Q: What are the two sequences?

A: The target, glutaredoxin from Blochmannia: MSYDIVIYTKKNCPYCDRAKFFLVEQSLIFKEIVLSDDKSDPAYLEMYNRSKGCVTVPQVFINNNHVGGSDDLLKLGRNRKDLEQLLK

The starting binder, a nanobody: QVQLVESGGGSVQAGGSLRLSCAASGNTYSLYRMGWFRQGPGKEREGVASIRLSTGDPYYTDSVKGRFTISQDNAKNTIYLQMNSLKPEDTAMYFCAGVAVTNINTPRFEVEFYWGRGTQVTVSS

The two are predicted to dock like this:
């Protein structure tokens, strides 16, 4: 029942919007961390570290498991059982 | 080209109520879902509630269930958030969000999120 979803995004990001749309359509609530254009933004380093080196958005985490970007999230959703396992 | 305008924010004592409104204008024909996010001091922007415009089906984050109610007036392209039993933890800037969808179920599927400027809600103890 309780879960934590975090997505890192930036403004004017179609892949970010596709990822957020998927989450909304699954009736999943998420937290959004909007990165600034400034590479010194602490959130940018946080995303990089949590994703073990990813530098692009979106990056999606479900209960602290790194799912990946938009395509990875949609691929996960093709198998609902895998998605539900991460939500536990 | 969707514009979202929030209203209804303000200051209230804990236990009080506020009602937020968000009116959509412009090319609203592709709007699929509208909802509310909030961002408190030092926190990430988080989803609060949303409503699928075609069905009216509501959805809520756990921390507001039973206290907040999202609703819509389809004729006015407007959604509402009734916030009851407010707590200091609900203090945040509340943003209306709209999701526009075109060409669903095709390779040319497009989605775009639209955001309002936000309305401040402050709950004092």
């Amino acid at each position: 029942m309780s879960y934590d979803i975090v997505i890192y995004t930036k403004k004017n990001c179609p892949y970010c919007d596709r990822a957020k749309f998927f989450l909304v359509e699954q009736s999943l609530i998420f937290k959004e961390i909007v990165l600034s254009d400034d590479k010194s933004d602490p959130a940018y380093l946080e995303m990089y570290n949590r994703s073990k080196g990813c530098v692009t958005v979106p990056q999606v985490f479900i209960n602290n498991n790194h799912v990946g970007g938009s395509d990875d999230l949609l691929k996960l959703g093709r198998n609902r059982k895998d998605l539900e396992q991460l939500l536990k | 080209q969707v514009q979202l305008v929030e209203s209804g924010g303000g200051s209230v004592q804990a236990g009080g109520s506020l009602r937020l409104s968000c009116a959509a204008s412009g090319n609203t024909y592709s709007l699929y879902r509208m909802g509310w996010f909030r961002q408190g001091p030092g926190k990430e922007r988080e989803g609060v509630a949303s409503i699928r415009l075609s069905t009216g089906d509501p959805y809520y984050t756990d921390s507001v269930k039973g206290r907040f109610t999202i609703s819509q007036d389809n004729a006015k392209n407007t959604i509402y958030l009734q916030m009851n039993s407010l707590k200091p933890e609900d203090t945040a800037m509340y943003f209306c969000a709209g999701v526009a969808v075109t060409n669903i179920n095709t390779p040319r599927f497009e989605v775009e999120f639209y955001w309002g400027r936000g309305t401040q809600v402050t709950v004092s103890s």

Numbering runs sequentially along each chain, not by an antibody scheme. Every structure and binding effect here is computed, not measured.

Q: Where does the nanobody sit?

A: Its CDR1 and CDR3 loops cover a target helix carrying D17, R18, K20, F21, V24 and E25. Its CDR2 reaches the target loop at S27 and I29, and its framework meets the strand from F30 to I33.

Q: With the starting binder as the current lead, is Y32→N worth making?

A: Probably not; binding is predicted to fall. In CDR1, Y32 rests against target F21 and E25 and hydrogen-bonds to E25. Asparagine gives no reliable pose, perhaps because it lacks the ring and the reach.

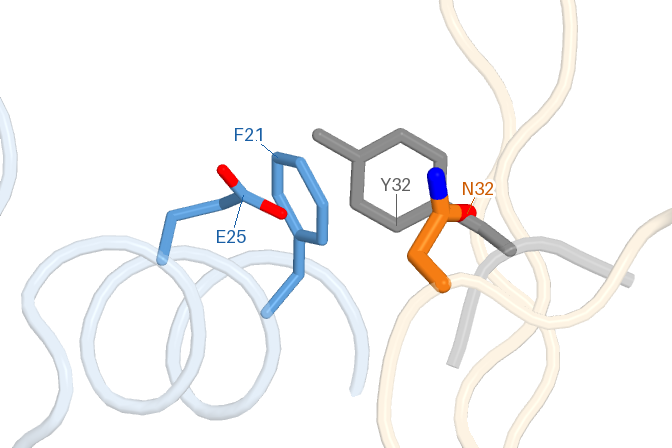
Binder Y32→N beside target F21 and E25, with the old side chain gray, the new orange and target residues blue. Only one of the repeated predictions is pictured each time, with dashes for its possible hydrogen bonds; the text counts only contacts that most of the models share.

Q: If Y32→L + R33→S + Y59→T + F113→P were the only difference, would binding stay the same?

A: No, it is predicted to drop sharply, and the pose becomes uncertain. The edits remove Y32's hydrogen bond and R33's salt bridge to target E25, Y59's ring from target S27 and I29, and F113's ring from the helix. No single edit can be blamed.

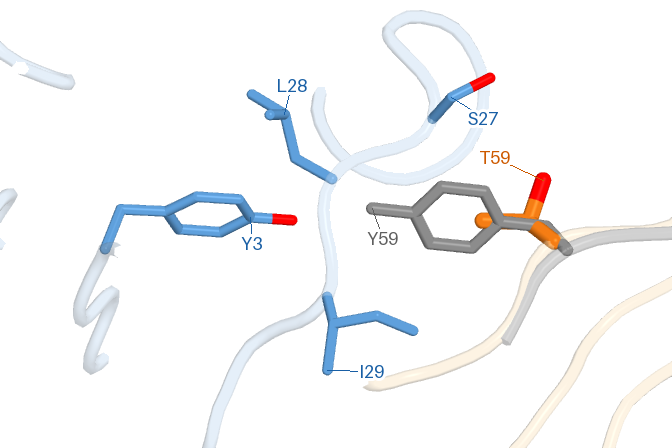
Binder Y59→T, overlaid on the lead's pose, near target Y3, S27, L28 and I29.

Q: Would F113→W make a stronger or weaker candidate?

A: Neither; predicted binding is about equal. In CDR3, tryptophan keeps contact with target D17 and K20, trades F21 for V24, and hydrogen-bonds to D17's backbone. The larger ring seems to fit, but the lead stays.

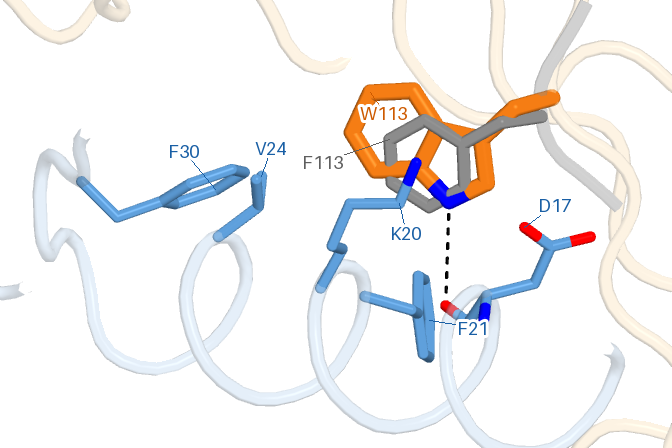
Binder F113→W with target D17, K20, F21, V24 and F30.

Q: Is I104→L worthwhile?

A: Not for binding; little change is expected, so it is set aside. This CDR3 isoleucine has no lasting target contact. Leucine reaches target F21, apparently to little effect.

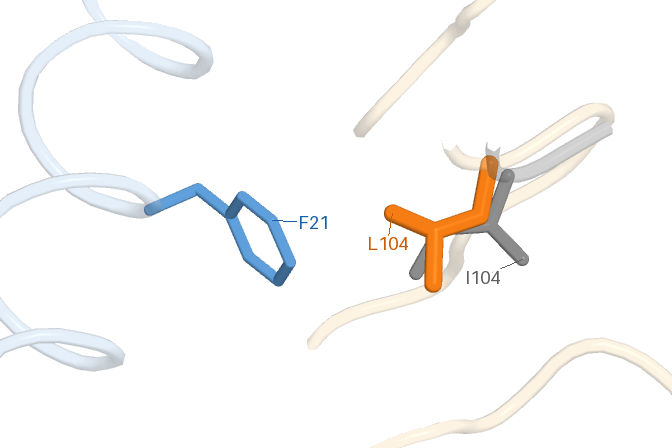
Binder I104→L beside target F21.

Q: Would R52→Q leave binding unchanged?

A: No, a large loss is predicted, with no dependable pose. R52 in CDR2 makes no stable contact in the lead, so contacts don't explain it. Its positive charge may matter near target E25.

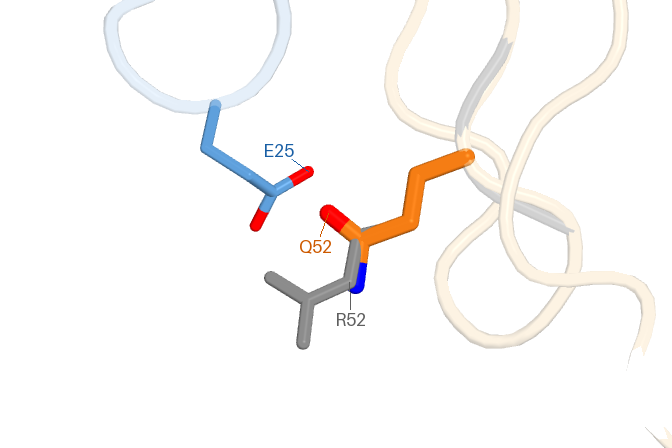
Binder R52→Q, overlaid on the lead's pose, near target E25.

Q: Stronger or weaker with Y32→H + F113→W?

A: Much stronger, by prediction, and this becomes the current lead. Histidine preserves tyrosine's packing on target F21 and E25 and its hydrogen bond to E25. W113 sits as it did alone, and binder R52 gains a salt bridge to E25. Since F113→W alone is neutral, the gain probably comes from histidine or from the pairing.

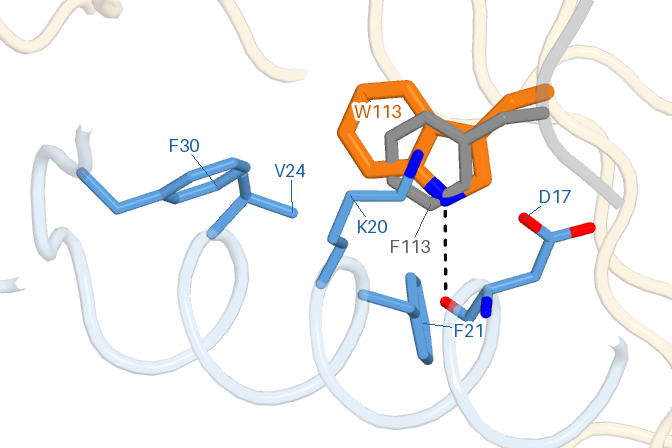
Binder F113→W amid target D17, K20, F21, V24 and F30.

Q: Is Y59→W + V101→T + P107→V + V111→L worth trying?

A: Probably not; predicted binding falls steeply, and no pose is trustworthy. In the lead, Y59 lies along target S27 to I29, V101 touches F21, and V111 touches D17, R18 and F21, while P107 has no regular contact. Crowding or added polarity could be responsible.

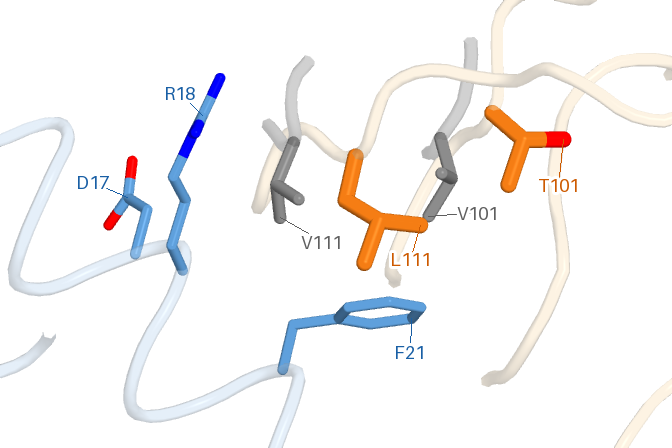
Binder V111→L and V101→T, overlaid on the lead's pose, near target D17, R18 and F21.

Q: With only T55→D, would binding hold steady?

A: No, it is predicted to increase, making this the current lead. Neither side chain at this CDR2 position keeps contact with the target, and binder R52 loses its salt bridge to target E25. The contacts don't account for the gain.

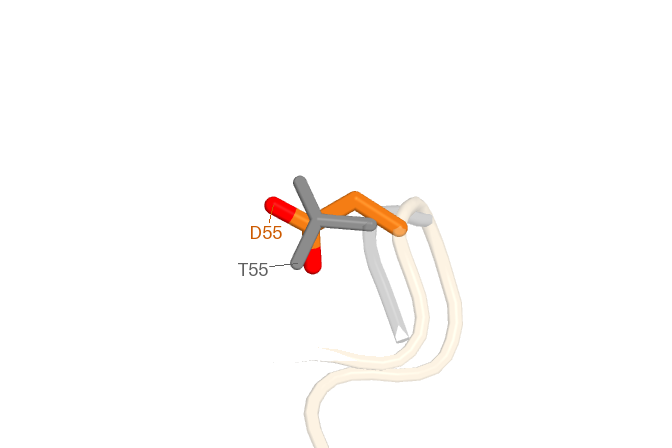
Binder T55→D, with no target residue close enough to draw.

Q: Is R33→N + F109→Y + V111→L + W113→F stronger or weaker?

A: Far weaker, the predictions suggest, with the pose unresolved. Losing R33's salt bridge to target E25 is a plausible cause, but three CDR3 residues lying on the target helix change too.

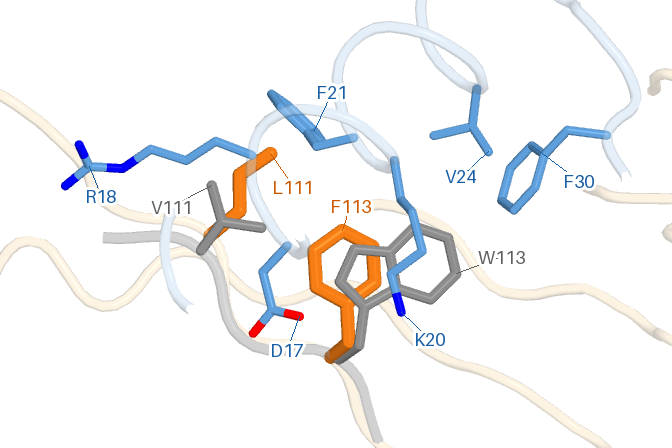
Binder W113→F and V111→L, overlaid on the lead's pose, near target D17, R18, K20, F21, V24 and F30.

Q: Is S30→G worth it?

A: Not for binding; it is expected to stay about level, and the lead stands. Neither serine nor glycine at this CDR1 position engages the target.

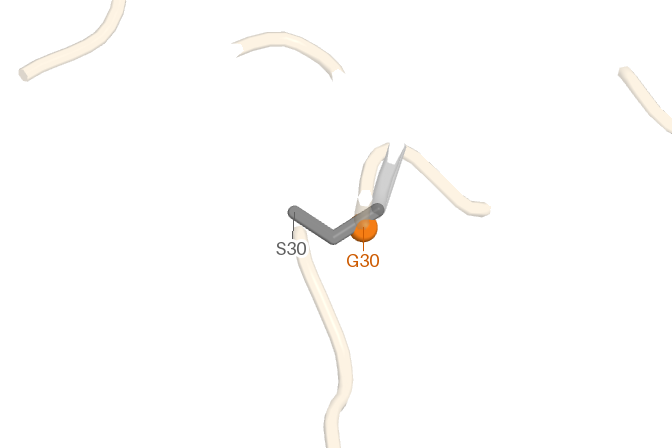
Binder S30→G, with no target residue close enough to draw.

Q: Would binding stay the same with Y29→S + T102→L?

A: No, it is predicted to fall heavily, leaving no reliable pose. Neither original residue holds a target contact, so the cause is unclear. They may help shape CDR1 and CDR3.

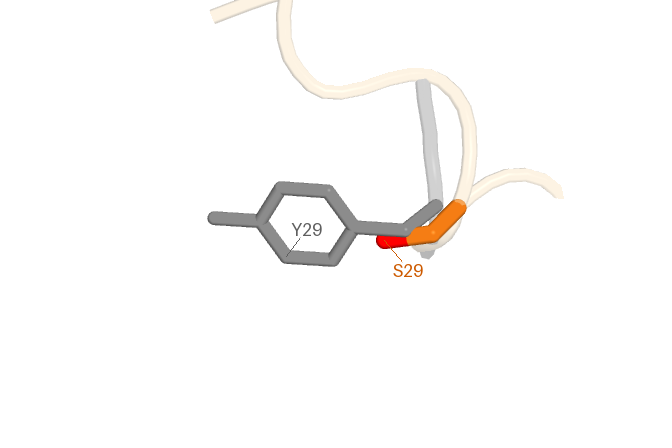
Binder Y29→S, overlaid on the lead's pose, with no target residue close enough to draw.

Q: Which way does R33→V + F109→L + V111→T + W113→F go?

A: Much weaker, by prediction, and the pose is uncertain. Valine cannot replace R33's salt bridge to target E25, and the CDR3 edits shrink or polarize side chains covering the helix. Their effects can't be separated.

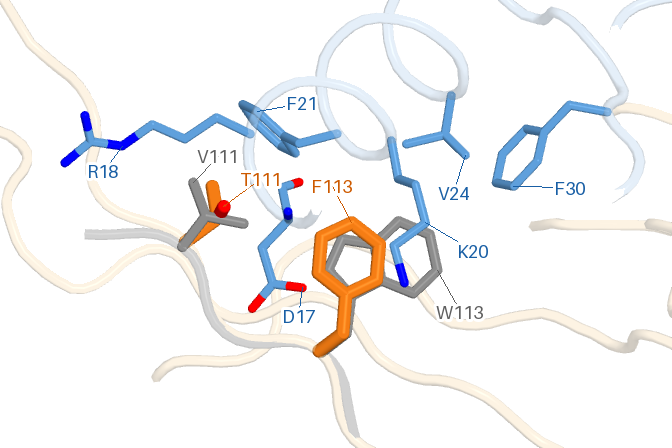
Binder W113→F and V111→T, overlaid on the lead's pose, near target D17, R18, K20, F21, V24 and F30.

Q: Does W113→L pay off?

A: Probably not; a large drop is predicted, without a settled pose. Tryptophan spans target D17, K20 and V24. Leucine is also hydrophobic, but probably lacks the broad, flat surface needed.

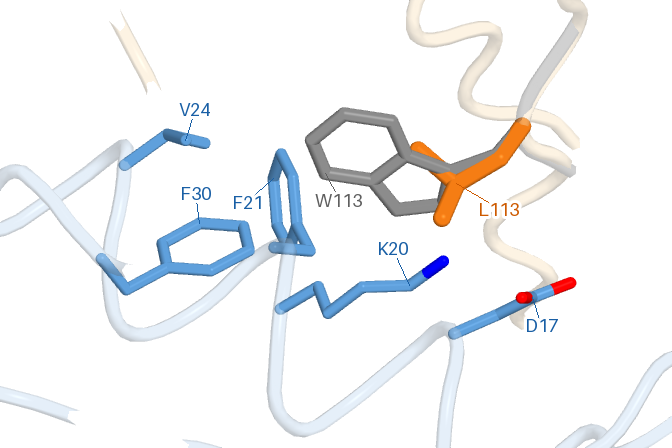
Binder W113→L, overlaid on the lead's pose, near target D17, K20, F21, V24 and F30.

Q: Would W113→R leave binding as it is?

A: No, predicted binding falls sharply, and no convincing pose emerges. Arginine could in principle pair with target D17, but it gives up the ring and brings positive charge near target K20.

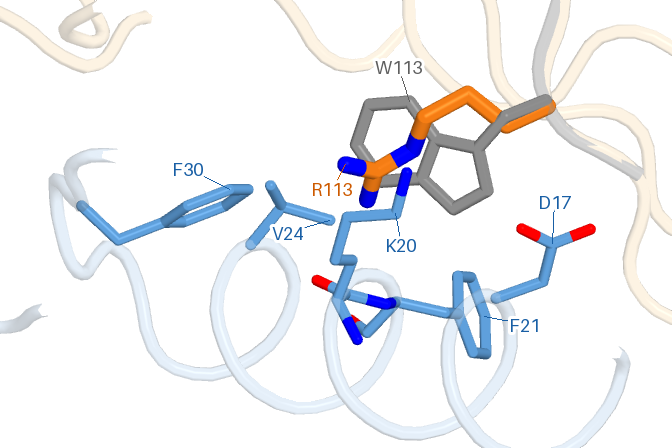
Binder W113→R, overlaid on the lead's pose, near target D17, K20, F21, V24 and F30.

Q: Stronger or weaker with R33→T?

A: Far weaker in the prediction, with no dependable pose. R33 leans on target V24 and forms a salt bridge with E25. Short, neutral threonine suggests on its own that length, charge or both matter here.

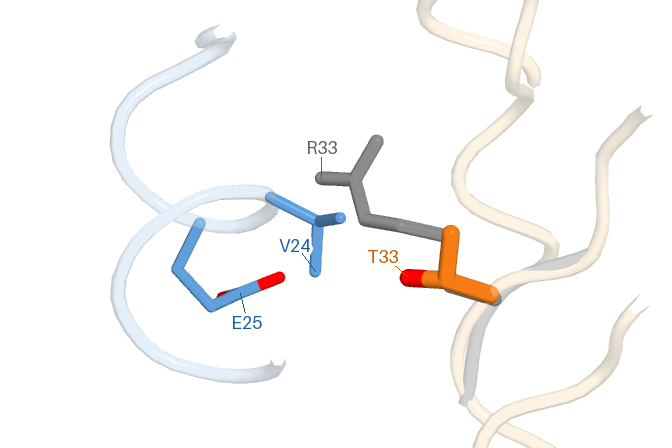
Binder R33→T, overlaid on the lead's pose, near target V24 and E25.

Q: Is Y59→W + V111→L worth making?

A: Probably not; a steep loss is expected, and the pose is uncertain. Y59 now hydrogen-bonds to target V24's backbone and lies along S27 to I29, while V111 nestles against D17, R18 and F21. Both replacements are bulkier, so either may crowd its site.

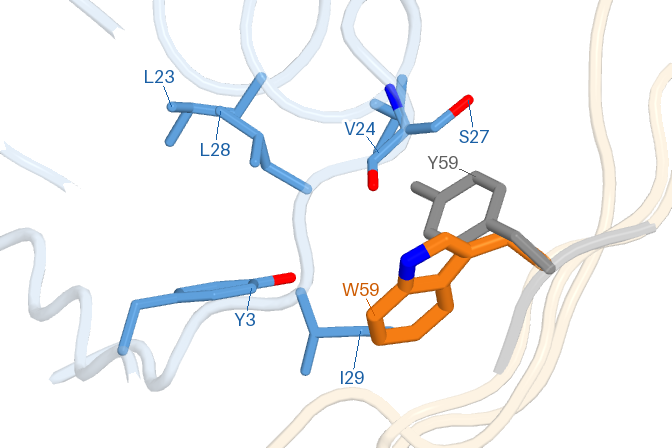
Binder Y59→W, overlaid on the lead's pose, near target Y3, L23, V24, S27, L28 and I29.

Q: Would D57→S + P58→T + I104→L + E112→T leave binding the same?

A: No, a gain is predicted, and this becomes the current lead. Positions 57 and 58 in CDR2 remain without stable contacts. L104 reaches target F21, position 112 still only grazes D17, and W113 adds contact with target F30. Removing acidic side chains might ease repulsion, but no edit can take the credit, and I104→L alone is neutral in the starting binder.

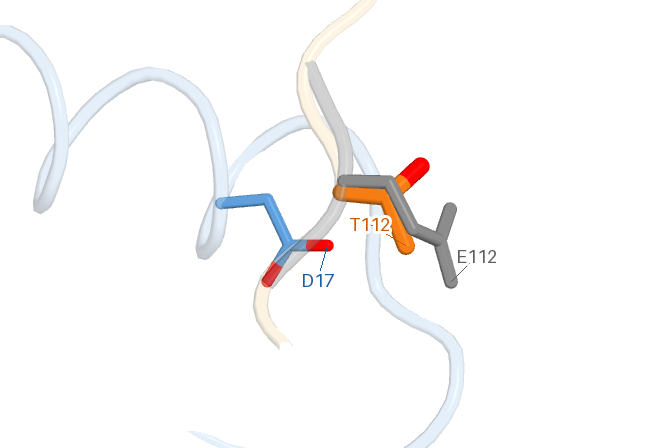
Binder E112→T beside target D17.

Q: Is W113→N stronger or weaker?

A: Much weaker, by prediction, with no reliable pose. Asparagine can donate a hydrogen bond but is probably too small to cover target D17, K20, V24 and F30 as tryptophan does.

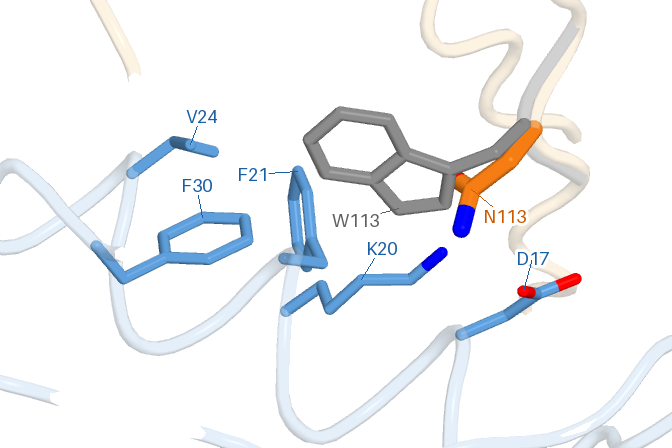
Binder W113→N, overlaid on the lead's pose, near target D17, K20, F21, V24 and F30.

Q: Is R108→Y + V111→T worthwhile?

A: Probably not; predicted binding falls a long way. R108 brushes target R18, whereas tyrosine holds no contact. T111 hydrogen-bonds to target D17's backbone and keeps F21, but loses valine's packing on D17 and R18. W113 also loses target F30. The new bond apparently cannot offset the losses, though neither edit is isolated.

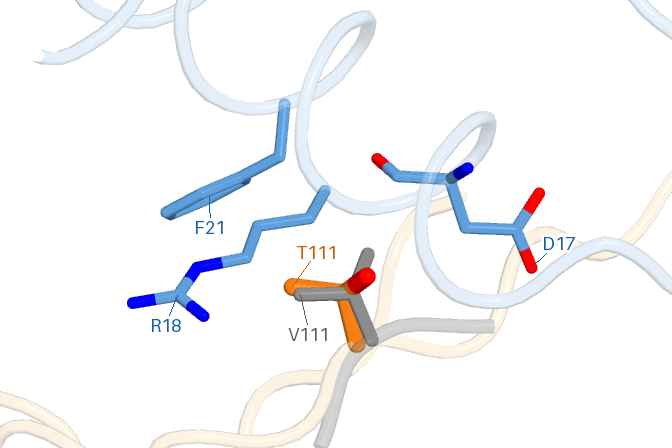
Binder V111→T with target D17, R18 and F21.

Q: Which design is best overall?

A: The one carrying Y32→H + T55→D + D57→S + P58→T + I104→L + E112→T + F113→W. It is predicted to bind far better than the start, with a confidently modelled interface.

Its sequence: QVQLVESGGGSVQAGGSLRLSCAASGNTYSLHRMGWFRQGPGKEREGVASIRLSDGSTYYTDSVKGRFTISQDNAKNTIYLQMNSLKPEDTAMYFCAGVAVTNLNTPRFEVTWYWGRGTQVTVSS

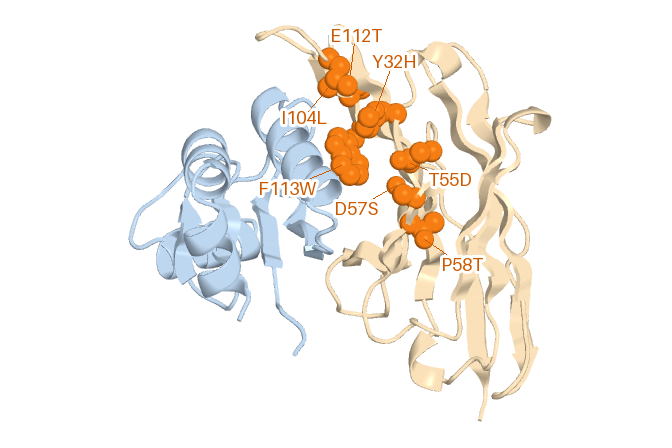
The final complex, target pale blue and binder pale orange, with side chains that differ from the start as orange spheres.

Q: What does this target want from a binder?

A: The predictions favor hydrophobic cover for target F21, supplied by binder V99, V101, L104, F109 and V111. Target E25 suits a hydrogen-bonding ring at binder position 32, histidine in the best design, and arginines at 33 and 52, both salt-bridged to it in the final model. Binder position 113 favors an aromatic ring, either phenylalanine or tryptophan.

Binder Y59 covers the target loop, while framework R45 and G47 make backbone hydrogen bonds to target E32 and F30, though those two are never varied.

The predictions argue against replacing R33 or R52 with neutral residues, or removing the ring at 32 or 113. Changes at Y59 and V111 also fare poorly, though only ever alongside other edits. Positions away from the target can matter in either direction, so they should not be assumed free to change.